# A helical minibinder on a bacterial transcriptional regulator

The binder covers a surface of a bacterial transcriptional regulator built from a helix rich in methionines and basic residues, a neighboring strand with an exposed tryptophan, and the end of another helix. Nonpolar side chains lie alongside charged groups and backbone atoms available for hydrogen bonding.

Target sequence: MTTLKVGIAEPEEMKARSMRIGRGEEKPAPGEPTVWFASTESFARLLSASNRELLRIIHEQKPGSLDELARITGRATPNVSRTLKKMESFGLVRMEKGQGLKLVPKVIHDRVELVLPLIEPRKSKGTRK

Starting binder, 87 residues in four helices: SEKEYVEALLDALLALWREDEELVERVKRERKIFREKKLTKMKELTSDFFKRLVEAFAPSANLLSEEDPEFREKVERFREKKKEFEQ

The predicted pose of the binder on its target:
Amino acid sequence: MTTLKVGIAEPEEMKARSMRIGRGEEKPAPGEPTVWFASTESFARLLSASNRELLRIIHEQKPGSLDELARITGRATPNVSRTLKKMESFGLVRMEKGQGLKLVPKVIHDRVELVLPLIEPRKSKGTRK
Amino acid sequence: SEKEYVEALLDALLALWREDEELVERVKRERKIFREKKLTKMKELTSDFFKRLVEAFAPSANLLSEEDPEFREKVERFREKKKEFEQ
């Protein structure tokens, strides 16, 4: 099993960084986080106790569809689908084709590592508006 | 298809960088080349710029789409085309 490394960054700083990368002025560093959240609050919301339980159920019970997962968890299917789409976009879940063209969720990582510098100064172009 | 996937990526970058005319024009030039040479695969694009497009987009797409509805729409379409291609 593997670890997903995540970071926290301001959206405007990441937008400016994306432009520097596009211009060839910057290159992603080896070993840096592969996924970024706007805040620790948004990170905590996606990886809440309830959502971690959802991941545990996916791993242990291996539901064959989103409908099955919704029934196991007592959640409405649209809510489960929305949560899993967000998890997939952050690399926590992969949706695979199963029986009858149903989508089957799979857990990708067994750990998440948050890299959160507390006292290191940030240098960024374009932080002023 | 992979062609649709590449087109969706370029559309997302045009939305992301819409305030930067120089980057927009560079992306449009790559799209024009891609279309004029009837390319269908990402690996057929060998420019260093295209490699930078991919590196700029992937790590921050989620973060940036939360604050930008226009970009979010293009990211969702890109993910749909990527999944269709990768299946």

All structures and effects on binding described here are computed, not measured. Each variant is compared with the parent sequence, meaning the best design up to that point. Mutations always refer to the binder.

## Variant 1: L23A+R52E+E55M+L64K

If L23A+R52E+E55M+L64K is introduced, binding is predicted to weaken greatly. The variant cannot be placed reliably on the target. In the parent sequence, L23 and R52 both lie against target G22 and R23, E55 meets target P28, and L64 covers target P11, M14 and K15. Lost packing and a lysine near target K15 are plausible costs, but their effects cannot be separated. The starting design is kept.

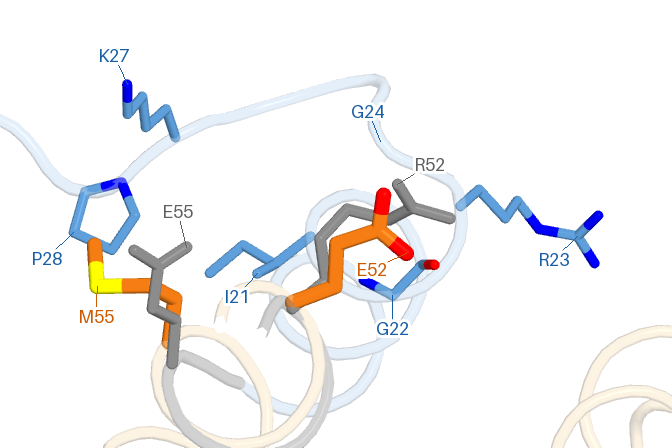
R52E and E55M laid onto the parent pose near target I21, G22, R23 and P28, with old side chains gray, new ones orange and target residues blue. Throughout, dashed lines are the polar contacts of just the one model drawn; the text goes by what most predictions agree on, which may be fewer bonds.

## Variant 2: P59L+L63A

What P59L+L63A does is boost predicted binding. Binder P59 only grazes target T34 and W36, whereas leucine rests on P28 and W36. Alanine at binder position 63 keeps contact with target W36 but gives up much of leucine's broad footprint. Better packing at 59, or removing a proline from helix 3, may outweigh that loss. Both mutations enter the parent sequence.

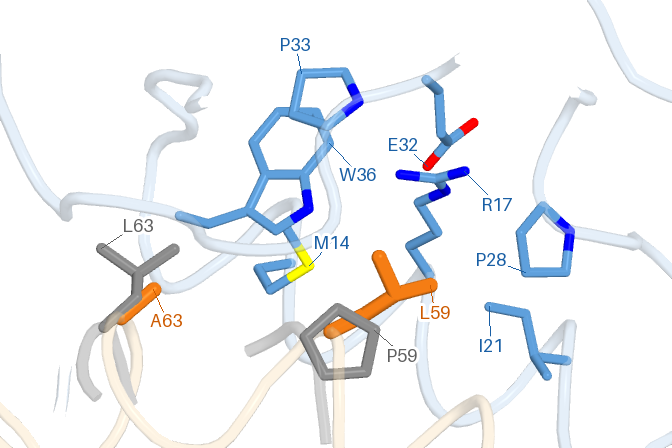
P59L and L63A near target M14, R17, P28 and W36.

## Variant 3: L16W+W17H+A56N+L59I

With L16W+W17H+A56N+L59I, the modelled complex seems far more loosely bound, and no dependable arrangement emerges. In the parent sequence, W17 hydrogen-bonds to target S18 and lies across M19 and G22, while binder A56 fits against target S18 and I21. A smaller ring at 17 and added bulk at 16 and 56 could disturb this fit along the target helix. The set is dropped.

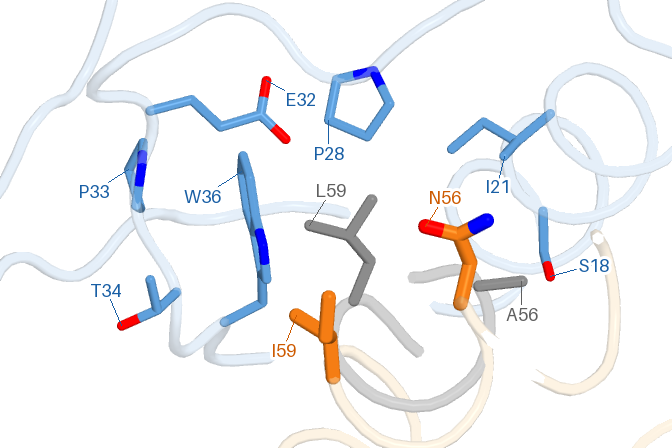
L59I and A56N near target S18, I21, P28 and W36.

## Variant 4: L23K+K83N

If L23K+K83N is introduced, binding is expected to weaken sharply. The new contacts are uncertain, but the old ones suggest an electrostatic explanation. Binder position 23 lies against target R23, which could repel a lysine, and asparagine cannot reproduce the salt bridge from binder K83 to target E88. Neither mutation is kept.

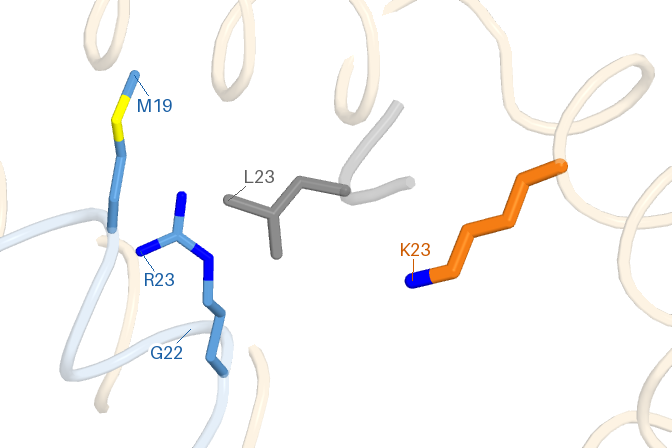
L23K laid onto the parent pose beside target M19, G22 and R23.

## Variant 5: L64I+E67A

The computed effect of L64I+E67A is to boost binding. Isoleucine keeps leucine's contacts with target M14 and K15 but leaves P11, which binder position 67 still touches as alanine. Binder S60 also comes against target M14. Helix 3 may be seated better, although these modest changes do not clearly explain the gain. Both mutations are carried forward.

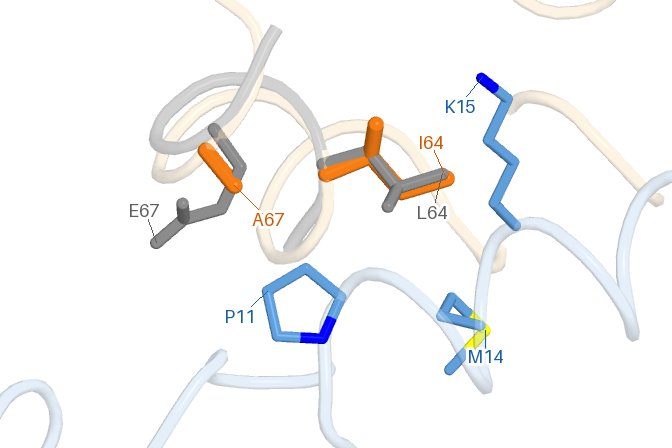
L64I and E67A beside target P11, M14 and K15.

## Variant 6: L16Q+D20E

With L16Q+D20E, the predicted complex seems much more loosely bound, and its geometry is uncertain. In the parent sequence, L16 only brushes target K15, S18 and M19, and binder D20 forms a salt bridge with target R23. Glutamate preserves the charge, so the cost may come from its extra length or from a polar residue unsettling binder helix 1. The parent sequence stands.

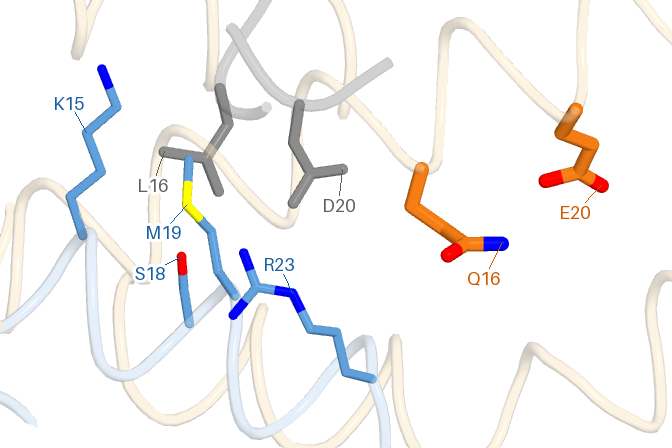
L16Q and D20E laid onto the parent pose near target K15, S18, M19 and R23.

## Variant 7: E55T+A63Y

If E55T+A63Y is introduced, predicted binding falls steeply. Threonine settles against target I21 and P28, and tyrosine adds target P11 and M14 to alanine's contacts. Meanwhile, binder L59 loses target M14, R17 and W36. The large ring may displace L59 from a patch they share, so that new contacts come at the expense of more useful ones. The pair is discarded.

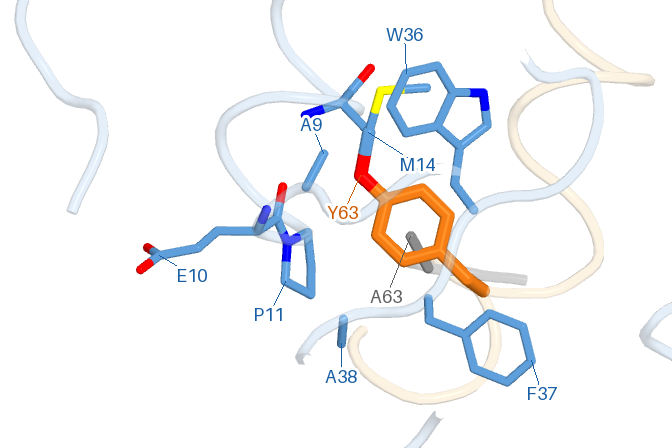
A63Y among target P11, M14, W36 and A38.

## Variant 8: R52K+N62T

What R52K+N62T does is reduce modelled binding. Binder R52 hydrogen-bonds to the backbone of target I21 and G22; lysine stays nearby but makes neither bond. At binder position 62, threonine trades a backbone hydrogen bond with target S89 for one with W36. Arginine's branched set of donors may matter more here than its charge, though N62T could share the cost. The parent sequence is unchanged.

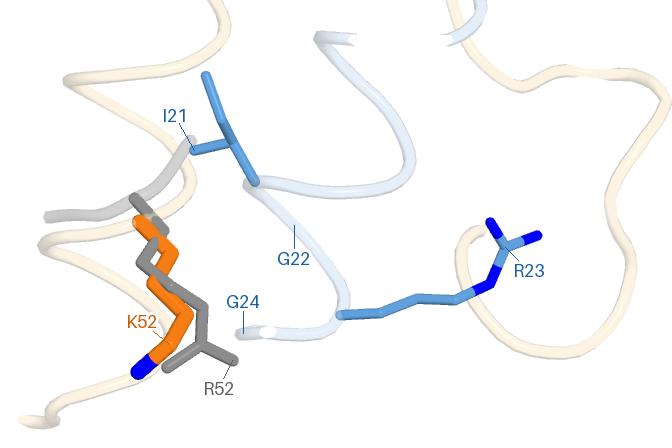
R52K beside target I21, G22, R23 and G24.

## Variant 9: F49A+R52K+A56V+S60M

With F49A+R52K+A56V+S60M, the computed complex seems far more loosely bound. Methionine spreads over target M14, R17, S18 and I21, while binder position 56 shifts from target S18 and I21 to P28. The binder loses the hydrogen bonds of R52, and its L59 leaves target M14, R17 and W36. Added bulk at 56 and 60 plausibly pushes helix 3 out of place. None of these mutations is retained.

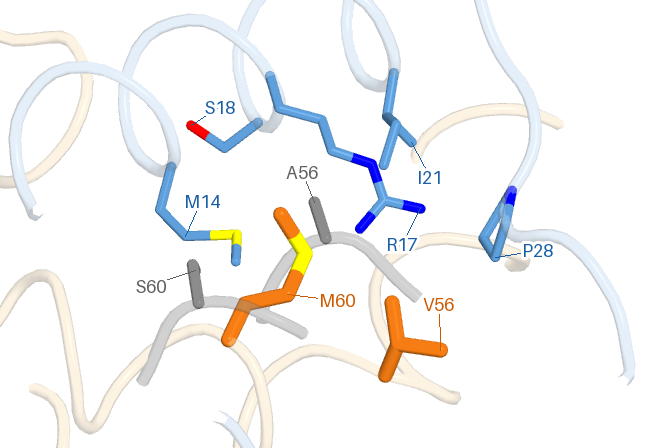
S60M and A56V near target M14, R17, S18, I21 and P28.

## Variant 10: L53A+A56G+I64V+K83R

If L53A+A56G+I64V+K83R is introduced, binding is predicted to improve. Glycine only skims target S18 and I21, valine retains target M14 and K15, and arginine preserves the salt bridge to target E88. Binder position 53 has no consistent target contact before or after. Elsewhere, binder A63 gains target M14, and binder R18 no longer sits near the like-charged target K15. Smaller side chains may let helix 3 settle closer, but no single mutation can be credited. This becomes the parent sequence.

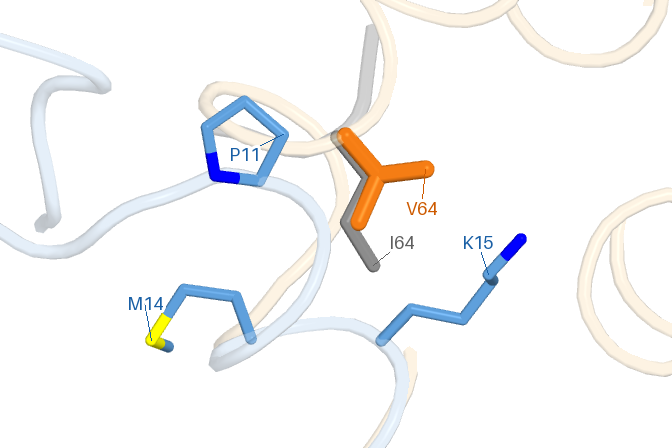
I64V beside target P11, M14 and K15.

## Variant 11: W17F+A58S

In essence, W17F+A58S leaves predicted binding as it was. Phenylalanine keeps target M19 but loses the contact with G22 and the hydrogen bond to S18. Binder position 58 remains at the fringe of target T34. A smaller aromatic ring may suffice, or a new salt bridge from binder D68 to target K15 may compensate. The mutations are not adopted.

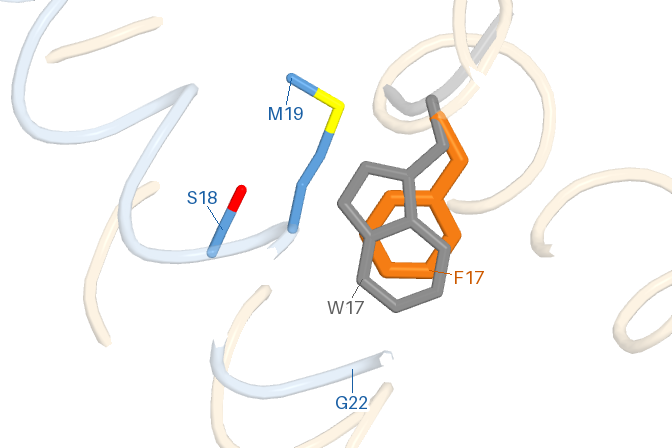
W17F beside target S18, M19 and G22.

## Variant 12: E55D+S60K+V64L+R79F

With E55D+S60K+V64L+R79F, the modelled complex seems much more loosely bound. Where binder S60 touches only target M14, lysine also reaches K15, S18 and the backbone of P11. Leucine at 64 exchanges target M14 for P11, and binder A63 loses target A38. Aspartate and phenylalanine keep their predecessors' partners. A long, positive side chain crowded beside target K15 is a plausible but untested cause. The parent sequence stays.

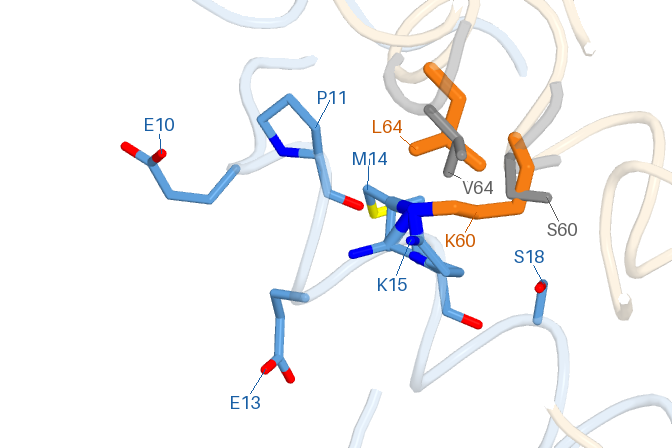
S60K and V64L near target P11, M14, K15 and S18.

## Variant 13: D20S+E66D

If D20S+E66D is introduced, binding is expected to stay about the same. Serine gives up the salt bridge to target R23, and aspartate keeps target A38 but loses the hydrogen bond to S42. These polar links appear dispensable here, perhaps because water competes for them. The parent sequence is retained.

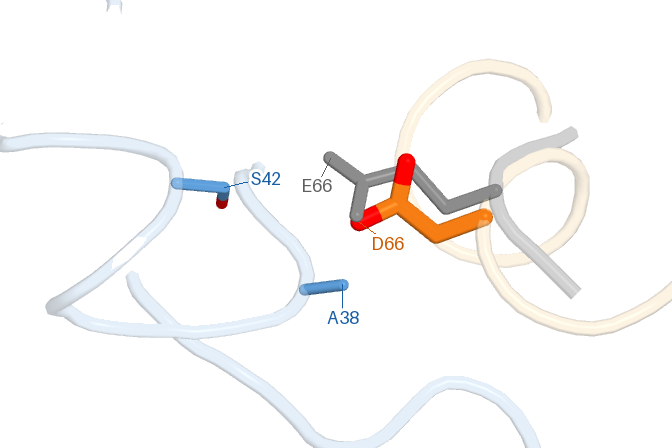
E66D beside target A38 and S42.

## Variant 14: K51R+L59I

What K51R+L59I does is leave computed binding essentially unchanged. Neither residue at binder position 51 engages the target steadily. Isoleucine at 59 holds target M14 and W36 while trading T34 for P28, suggesting that either nonpolar isomer suits this patch. Neither mutation is carried forward.

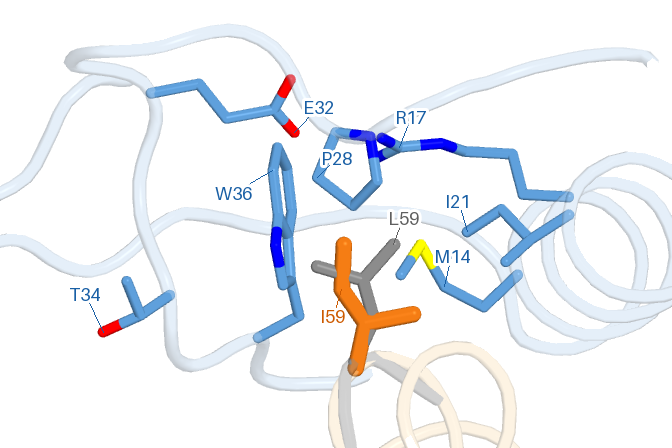
L59I among target M14, P28, T34 and W36.

## Variant 15: L23E+R79H

With L23E+R79H, the predicted complex seems about as tightly bound. Glutamate replaces leucine's packing against target M19 and R23 with a salt bridge to R23, while histidine stays on target S89. Binder N62 gains a hydrogen bond to that serine, and binder R52 loses its hold on target I21. Gains and losses may roughly cancel. The parent sequence remains in place.

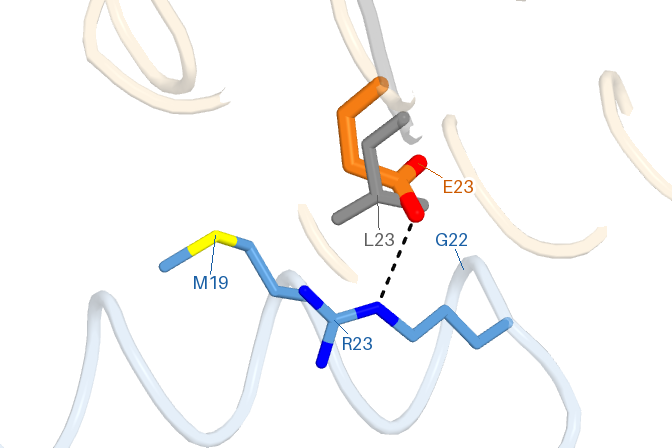
L23E beside target M19, G22 and R23.

## Variant 16: W17V+L59Q

If W17V+L59Q is introduced, binding is predicted to weaken. Valine retains only target M19 from tryptophan's footprint. Glutamine hydrogen-bonds to target W36 but forfeits leucine's packing against M14, T34 and W36. The new bond probably cannot repay the loss of nonpolar contact at both positions. The pair is set aside.

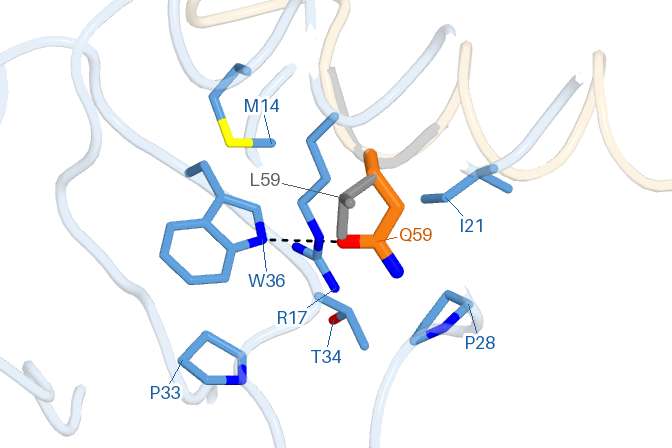
L59Q among target M14, P28, T34 and W36.

## Variant 17: G56R+E66A

The modelled effect of G56R+E66A is to reduce binding. Arginine touches target I21 and forms a salt bridge with E32, but also approaches the positive target R17. Alanine loses the hydrogen bond to target S42. Binder R52 stops packing against target I21 and G24, and binder L59 leaves target M14, consistent with crowding around position 56. Neither mutation is kept.

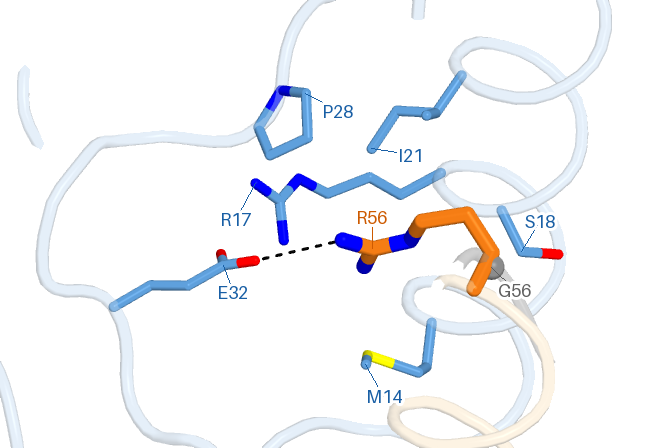
G56R near target R17, S18, I21 and E32.

## What the target asks of a binder

The best design is variant 10, predicted to bind far better than the start. It carries L53A+A56G+P59L+L63A+L64V+E67A+K83R.

Final sequence: SEKEYVEALLDALLALWREDEELVERVKRERKIFREKKLTKMKELTSDFFKRAVEGFALSANAVSEADPEFREKVERFREKKREFEQ

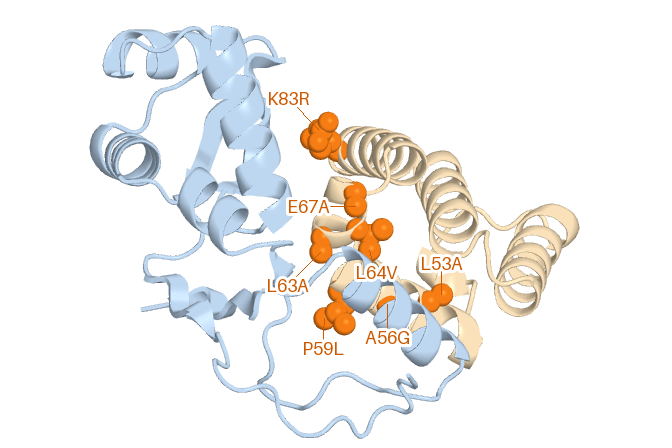
The whole final complex, with the target pale blue, the binder pale orange and side chains that differ from the start as orange spheres.

Binder helix 3 carries most of the interface. The predictions favor leucine or isoleucine at 59, against target M14 and W36, and arginine at 52, bonded to the backbone of target I21 and G22. Around these they favor compact residues: glycine at 56, serine at 60, alanine at 63 and 67, and valine at 64.

On the binder's flanks, they favor an aromatic residue at 17 over target M19, leucine or glutamate at 23 beside target R23, and a positive residue at 83 facing target E88. The polar contacts of binder positions 20 and 66 appear more expendable.

The predictions disfavor bulky substitutions at binder positions 56, 60 and 63, a polar residue at 59, and new positive charges near target K15, R17 or R23. Since every variant combines mutations, each preference is an inference. Together they point to a helix that lies close to the target, where an added contact is of little use if it displaces the packing around it.